# A minibinder for an SHSP domain-containing protein

The target is an SHSP domain-containing protein from a Vulcanimicrobiota bacterium.

Target sequence: MEFVIRGRCGRFEPNADAFLDEEREALVVTLEVAGVAPDSIRLAVEADRLLVAGRRFDTLPQRRGSFVLKEIAFGEFGREFTLPVPVDLERTSATYLDGLLSIVLPIAATAYIPTARTDVRIIVQRIVI

Starting binder: GRLEGRYVAIRVRVASDPDPDMFYWAFIDDVELGMRLADRLLAGEITADELVAYVRELDRRNQ

Structure prediction before any mutation:
């Protein structure tokens, strides 16, 4: 899958909480993203910024009829966060249940911030949901 | 979850955007392609505008 997000929020910006769990030594990010394709979820960390991105697909684009009310947004979403602590994306886990995406980002034992050119950041990431 | 994947994320400023502080994020699941595009971008062989347009075309083809 290939896609582009302009800015930090895409087509819509879901509600989110970010909770620093001192007992688990992790940042827990929860997003309200019902109907999102789990395999579209992407994380990117640059300096002290986290981007959570993904895609909500409209599954009935050829329906006959008319909307009498249409409020559900489809397409790319994103939420950007300032990280209060360094995190370890390699040990990150996620759960998608009941329309809530919960991402557990373990606090890194040592800070590591990849050096890149100001206008270009390249990140190779893996998550399992 | 059974979902696994590696991907390349590229953050760029795009000269054609009227907002000079706006960033674009390109996500590319084909890591080899993504790294080649990144190398060409850093070497100046393609522009950020060309990168964004290409990734959007790949997205459109997969519709």
């Amino acid at each position: 899958m290939e896609f582009v997000i302009r800015g930090r929020c895409g087509r819509f910006e879901p509600n989110a909480d970010a909770f620093l769990d001192e007992e688990r030594e992790a940042l827990v990010v929860t997003l309200e993203v019902a109907g999102v394709a789990p395999d579209s979820i992407r994380l990117a960390v640059e300096a002290d910024r986290l981007l959570v991105a993904g895609r909500r697909f409209d599954t009935l684009p050829q329906r006959r009829g008319s909307f009498v009310l249409k409020e559900i947004a489809f397409g790319e979403f994103g939420r950007e966060f300032t990280l209060p602590v360094p995190v370890d994306l390699e040990r990150t886990s996620a759960t998608y249940l009941d329309g809530l995406l919960s991402i557990v980002l373990p606090i890194a034992a040592t800070a590591y911030i990849p050096t890149a050119r100001t206008d270009v950041r390249i990140i190779v990431q893996r998550i399992v949901i | 979850g059974r979902l696994e994947g590696r991907y390349v994320a590229i953050r760029v400023r795009v000269a054609s955007d009227p907002d000079p502080d706006m960033f674009y994020w390109a996500f590319i699941d084909d890591v080899e392609l993504g790294m080649r595009l990144a190398d060409r971008l850093l070497a100046g062989e393609i522009t950020a505008d060309e990168l964004v347009a290409y990734v959007r075309e790949l997205d459109r083809r997969n519709q």

All structures and effects here are computed rather than measured, and real binding may differ.

1. Gly5→Tyr, in the binder's first strand, and Asp29→Glu, in the loop after its second, probably tighten binding. Glycine only grazes the target, whereas Tyr5 lies against its Asp39, Gln125 and Ile127 and hydrogen-bonds to the backbone of Pro38 and Ile41. Glu29 keeps contact with target Met1 but loses the salt bridge to Arg42. The first strand also shifts its pairing along the target by two residues. The credit cannot be divided, and both mutations enter the working design.

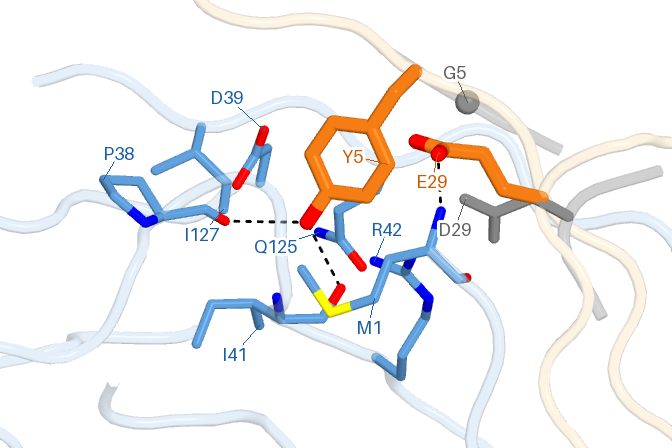
Gly5→Tyr and Asp29→Glu, with old side chains gray, new ones orange, and target residues, including Met1, Asp39, Arg42 and Gln125, blue. Throughout, dashed lines are the polar contacts of just the one model drawn; the text counts only contacts that most of the models share.

2. Versus the working design, the variant with Phe27→Glu, Glu29→Asn and Ala38→Asp is predicted to bind far worse. No reliable complex emerges. Second-strand Phe27 had rested against target Phe3, Arg42 and Ala44, Glu29 against Met1, and first-helix Ala38 against Val120. Burying acids at largely hydrophobic sites is a likely cause, though no mutation is isolated.

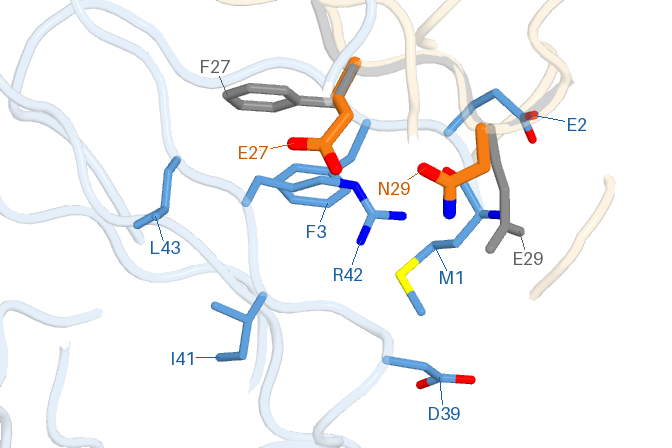
Phe27→Glu and Glu29→Asn, overlaid on the earlier pose near target Met1, Phe3 and Arg42.

3. Incorporating Ile28→Val is not expected to alter affinity appreciably. Both second-strand side chains touch target Glu2, so the extra carbon seems dispensable. Ile28 stays.

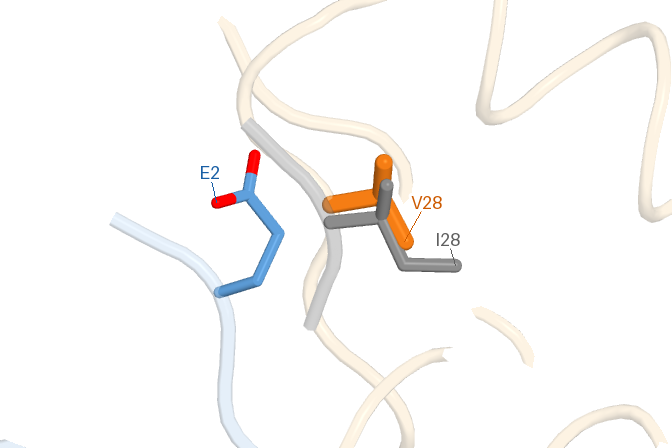
Ile28→Val beside target Glu2.

4. Glu4→Gln essentially moves predicted binding nowhere. This first-strand residue still leans on target Arg126 but gives up its salt bridge there and its contact with Val124, suggesting that neither contributes much. Glu4 stays.

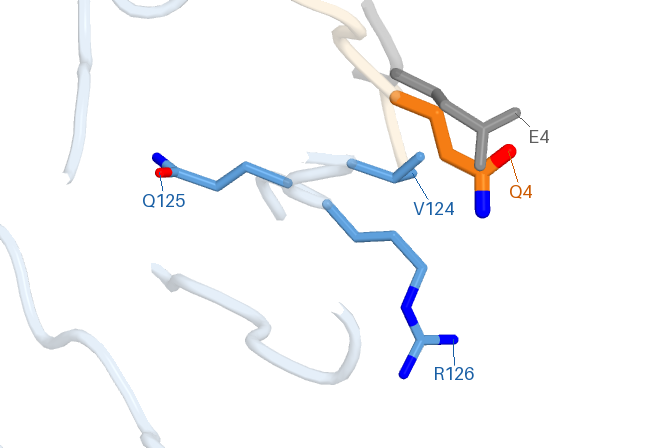
Glu4→Gln near target Val124, Gln125 and Arg126.

5. Arg2→Lys renders the modelled binder neither more nor less potent. Near the start of the first strand, arginine sits close to the like-charged target Arg126. Lysine keeps the charge and merely brushes Ile127 and Val128, offering little new, and is not adopted.

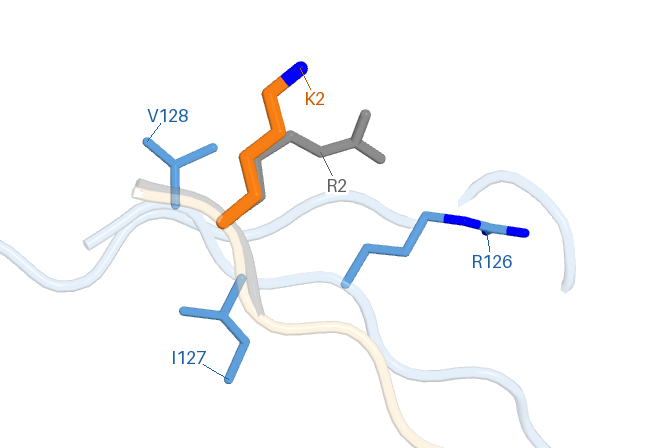
Arg2→Lys near target Arg126, Ile127 and Val128.

6. Together, Arg2→Ile, Phe23→Glu and Leu41→Val probably leave the binder gripping more tightly. Ile2 removes the positive charge beside target Arg126. Glu23, in the loop before the second strand, keeps the backbone bond to target Gly7 and adds a salt bridge to Arg8, though it approaches the acidic Glu46. First-helix residue 41 scarcely reaches target Thr118 in either form. Better charge matching may explain the gain, and all three mutations carry forward.

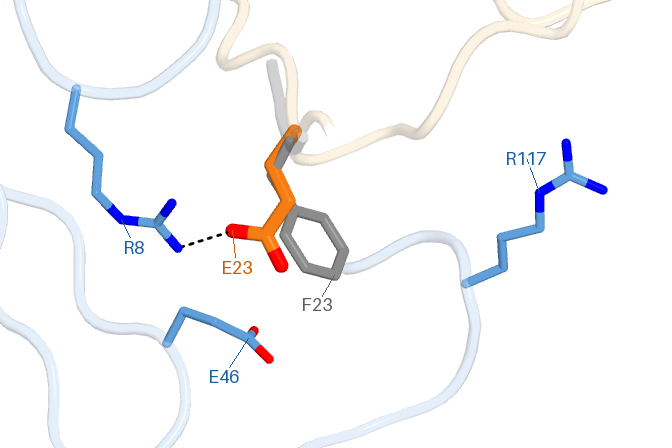
Phe23→Glu with target Arg8, Glu46 and Arg117.

7. Against the working design, Tyr5→Ile is predicted to bind about equally well. Isoleucine retains the contact with target Asp39 and backbone pairing with Gln125, but loses the hydrogen bonds to Pro38 and Ile41 and the packing against Gln125 and Ile127. Tyrosine's longer reach therefore looks optional, although Tyr5 stays.

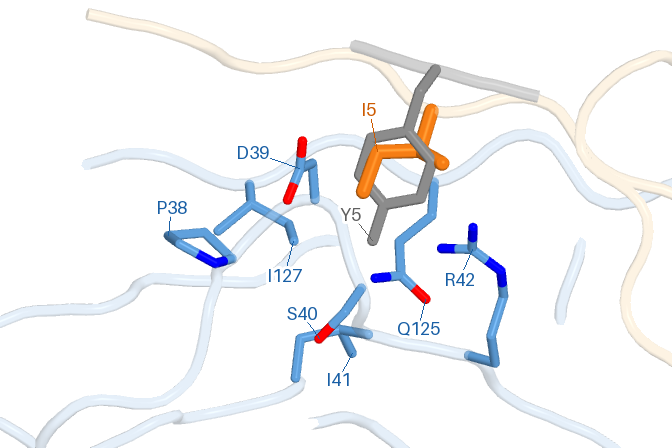
Tyr5→Ile among target Pro38, Asp39, Ile41, Gln125 and Ile127.

8. Introducing Leu58→Ile should leave predicted affinity much as it is. In the second helix, either isomer rests against target Glu2, while a hydrogen bond to that residue from binder Asn62 gives way to one from Asp30. Leu58 is retained.

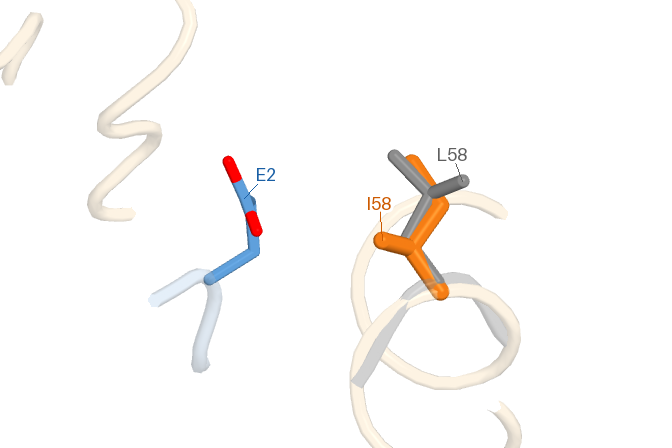
Leu58→Ile beside target Glu2.

9. The reversions Glu23→Phe and Glu29→Asp push computed binding neither up nor down. Phe23 trades the salt bridge with target Arg8 for packing against Glu46, while Asp29 recovers its salt bridge with Arg42. The effects may cancel or may both be small, so Glu23 cannot be assumed to explain variant 6. Both glutamates stay.

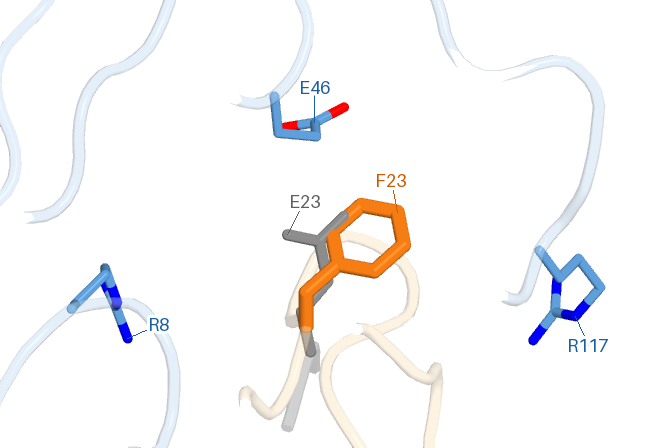
Glu23→Phe with target Arg8, Glu46 and Arg117.

10. Val8→Tyr with Met22→Ile renders the binder less potent in the prediction. First-strand Tyr8 presses against target Val120, Arg121 and Ile122, which valine hardly reaches, and loop residue Ile22 adds Gly7 to its contact with Arg6. However, binder Ile10 loses Val120, and Arg11 loses contacts with target Ala116 and Asp119. The bulky ring may displace its neighbours, but Ile22 could also be responsible. Both are dropped.

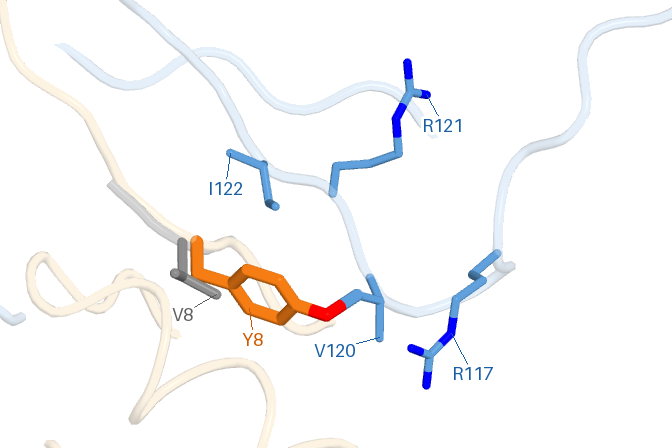
Val8→Tyr near target Val120, Arg121 and Ile122.

11. Leu3→Gln, Arg11→Tyr and Trp25→Phe probably leave binding about as tight as before. In the first strand, Gln3 loses leucine's packing against target Pro38, Asp39 and Ile129, while Tyr11 exchanges the Glu46 salt bridge for packing against Glu46 and Arg121. Second-strand Phe25 still covers target Ala44 and Leu51. Backbone pairing persists with shifted partners, which may explain the tolerance. None is kept.

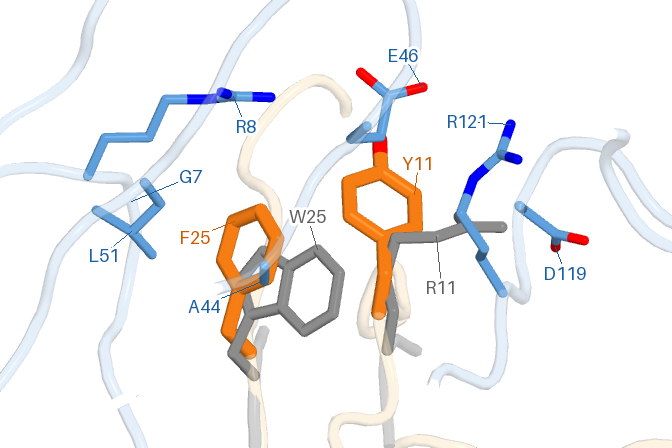
Trp25→Phe and Arg11→Tyr near target Ala44, Glu46, Leu51 and Arg121.

12. Compared with the working design, Arg13→Asp is predicted to bind better. In the loop after the first strand, arginine makes only glancing contact with target Arg117, whereas aspartate settles against it in a salt bridge. Replacing a like charge with a complementary one plausibly outweighs the contacts lost by binder Arg11 and Val12. This mutation acts alone and carries forward.

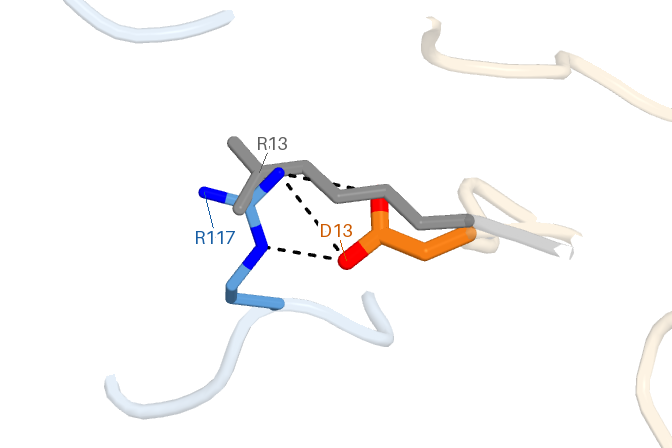
Arg13→Asp beside target Arg117.

13. Incorporating Glu4→Val, Tyr5→Lys and Asp13→Arg is expected to reduce affinity. Val4 gives up the salt bridge to target Arg126, Lys5 loses tyrosine's side-chain hydrogen bonds and brings positive charge near Arg42, and Arg13 breaks the pairing with Arg117. Undoing the previous gain probably contributes, and the lysine may add repulsion. All three are dropped.

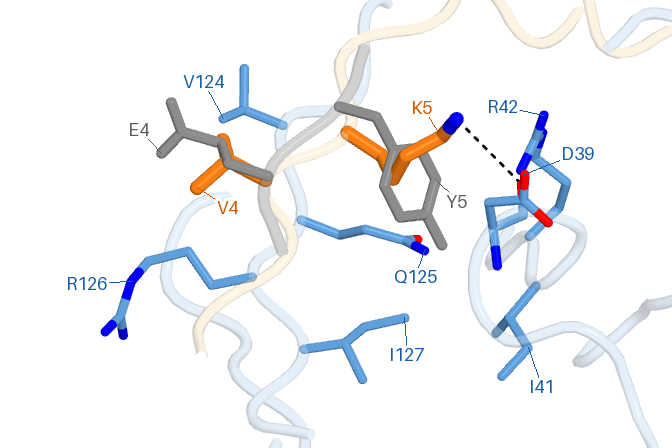
Tyr5→Lys and Glu4→Val near target Asp39, Arg42, Gln125 and Arg126.

14. Glu4→Val with Leu42→Arg leaves predicted binding basically level. Val4 touches target Arg126 without a salt bridge, and Arg42, in the binder's first helix, takes over leucine's contact with target Thr118. Both sites seem permissive, and neither mutation is adopted.

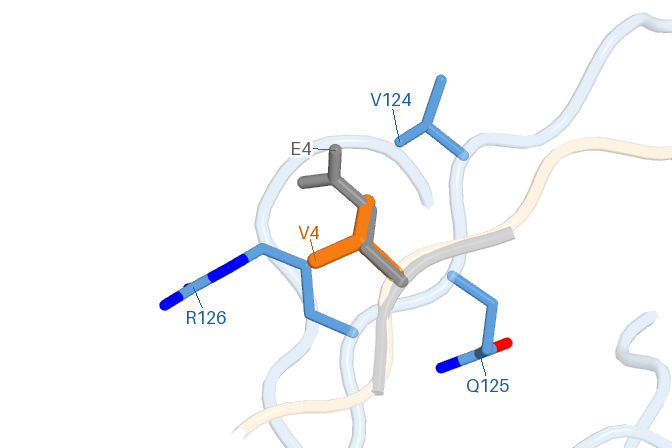
Glu4→Val near target Val124, Gln125 and Arg126.

15. Leu42→Arg alone makes the modelled binder no more or less potent. Arginine still lies against target Thr118 and here also hydrogen-bonds to its backbone, without evident benefit. Its long aliphatic stem may simply stand in for leucine. Leu42 stays.

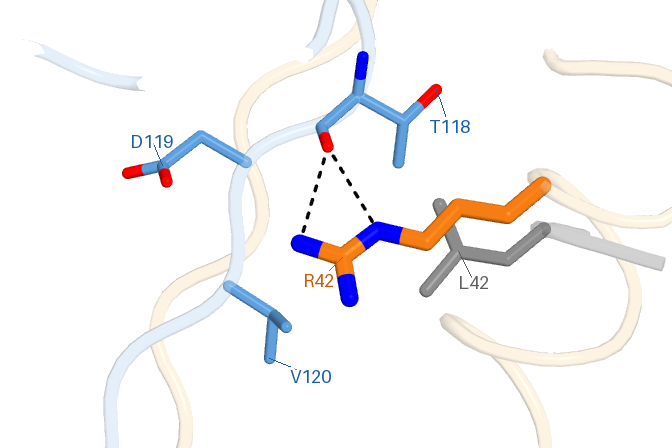
Leu42→Arg near target Thr118, Asp119 and Val120.

16. Ile28→Val plus Leu42→Arg probably leaves the binder holding just as tightly. The contacts with target Glu2 and Thr118, respectively, survive, and added packing elsewhere against Thr118 and Val120 brings no clear gain. As when tried separately, neither is kept.

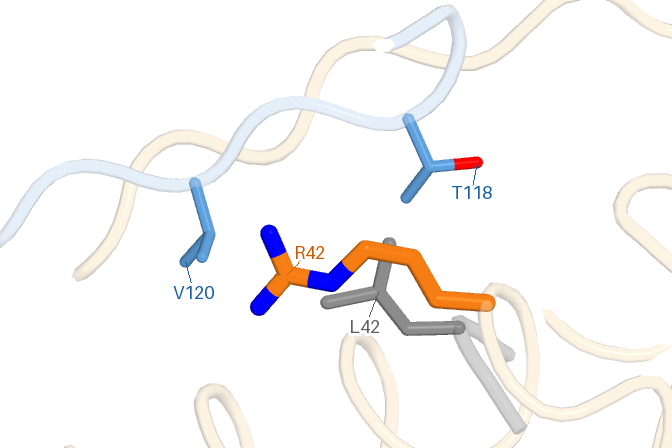
Leu42→Arg near target Thr118 and Val120.

17. Versus the working design, Glu4→Val alone is predicted to bind about as well. As with glutamine, contact with target Arg126 remains and the salt bridge goes. This points to positions 5 and 13 as the likelier sources of the loss in variant 13. Glu4 stays.

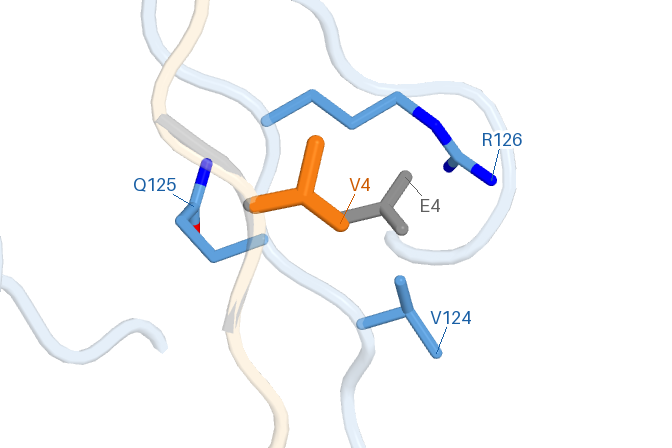
Glu4→Val beside target Arg126, with Val124 and Gln125.

18. Introducing Tyr7→Asp, Glu23→Gln and Leu58→His is expected to reduce affinity sharply. The complex can no longer be modelled reliably. First-strand Tyr7 had lain against target Arg42 and Ile123 and hydrogen-bonded to the Leu43 backbone, Glu23 had paired with Arg8 and Arg49, and Leu58 had touched Glu2. Since position 23 also accepts phenylalanine, losing the Tyr7 ring is a stronger suspect, though His58 cannot be excluded. None is kept.

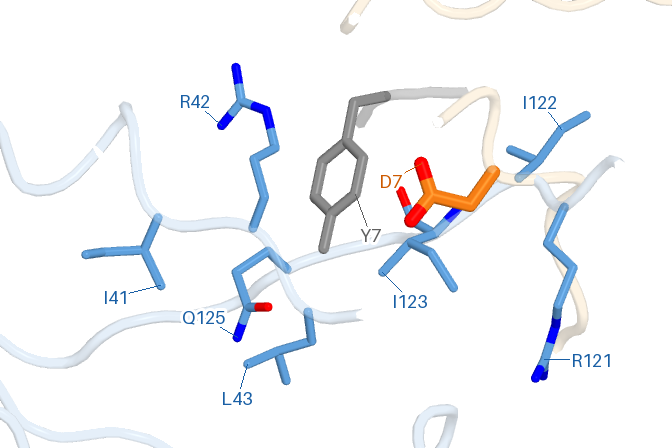
Tyr7→Asp, overlaid on the earlier pose near target Arg42, Leu43 and Ile123.

The best design is variant 12, which carries Arg2→Ile, Gly5→Tyr, Arg13→Asp, Phe23→Glu, Asp29→Glu and Leu41→Val. It is predicted to bind far better than the starting design, with a confidently modelled interface.

Final binder: GILEYRYVAIRVDVASDPDPDMEYWAFIEDVELGMRLADRVLAGEITADELVAYVRELDRRNQ

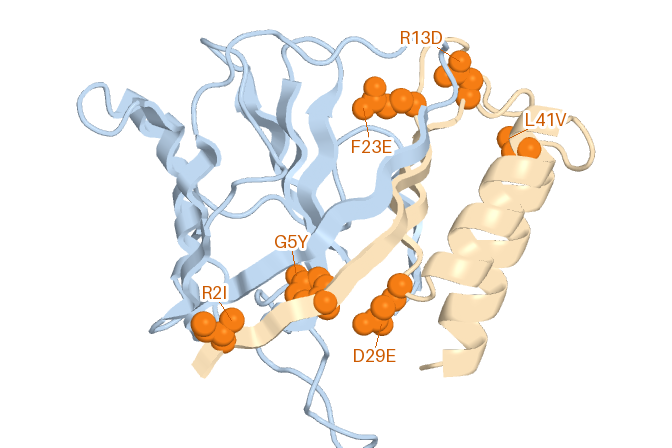
The whole final complex, with the target pale blue, the binder pale orange and side chains that differ from the start as orange spheres.

The predictions favor a binder that pairs backbone to backbone with both ends of the target: its first strand along target Asp119 to Ile129, and its second along Phe3 to Gly7. Aromatic side chains appear to suit binder positions 7, 25 and 27, covering target Ile123, Leu51, Ala44 and Phe3, with phenylalanine apparently acceptable at 25. Hydrophobic helix residues complete the interface, with binder Val31, Met35 and Ala38 over target Val120 and Ile122, and Val52 and Val55 over Val4.

The clearest single preference is aspartate at binder position 13, facing target Arg117. Tyrosine or isoleucine serves at 5, while Ile2 and Glu23 are supported only as part of a group. Positions 4, 28 and 42 tolerate the substitutions tried, and an extra polar contact there need not improve predicted affinity.

The predictions argue against arginine at 13. More tentatively, because these mutations came in combinations, they disfavor acids at 7, 27 and 38, lysine at 5, and tyrosine at 8 together with isoleucine at 22.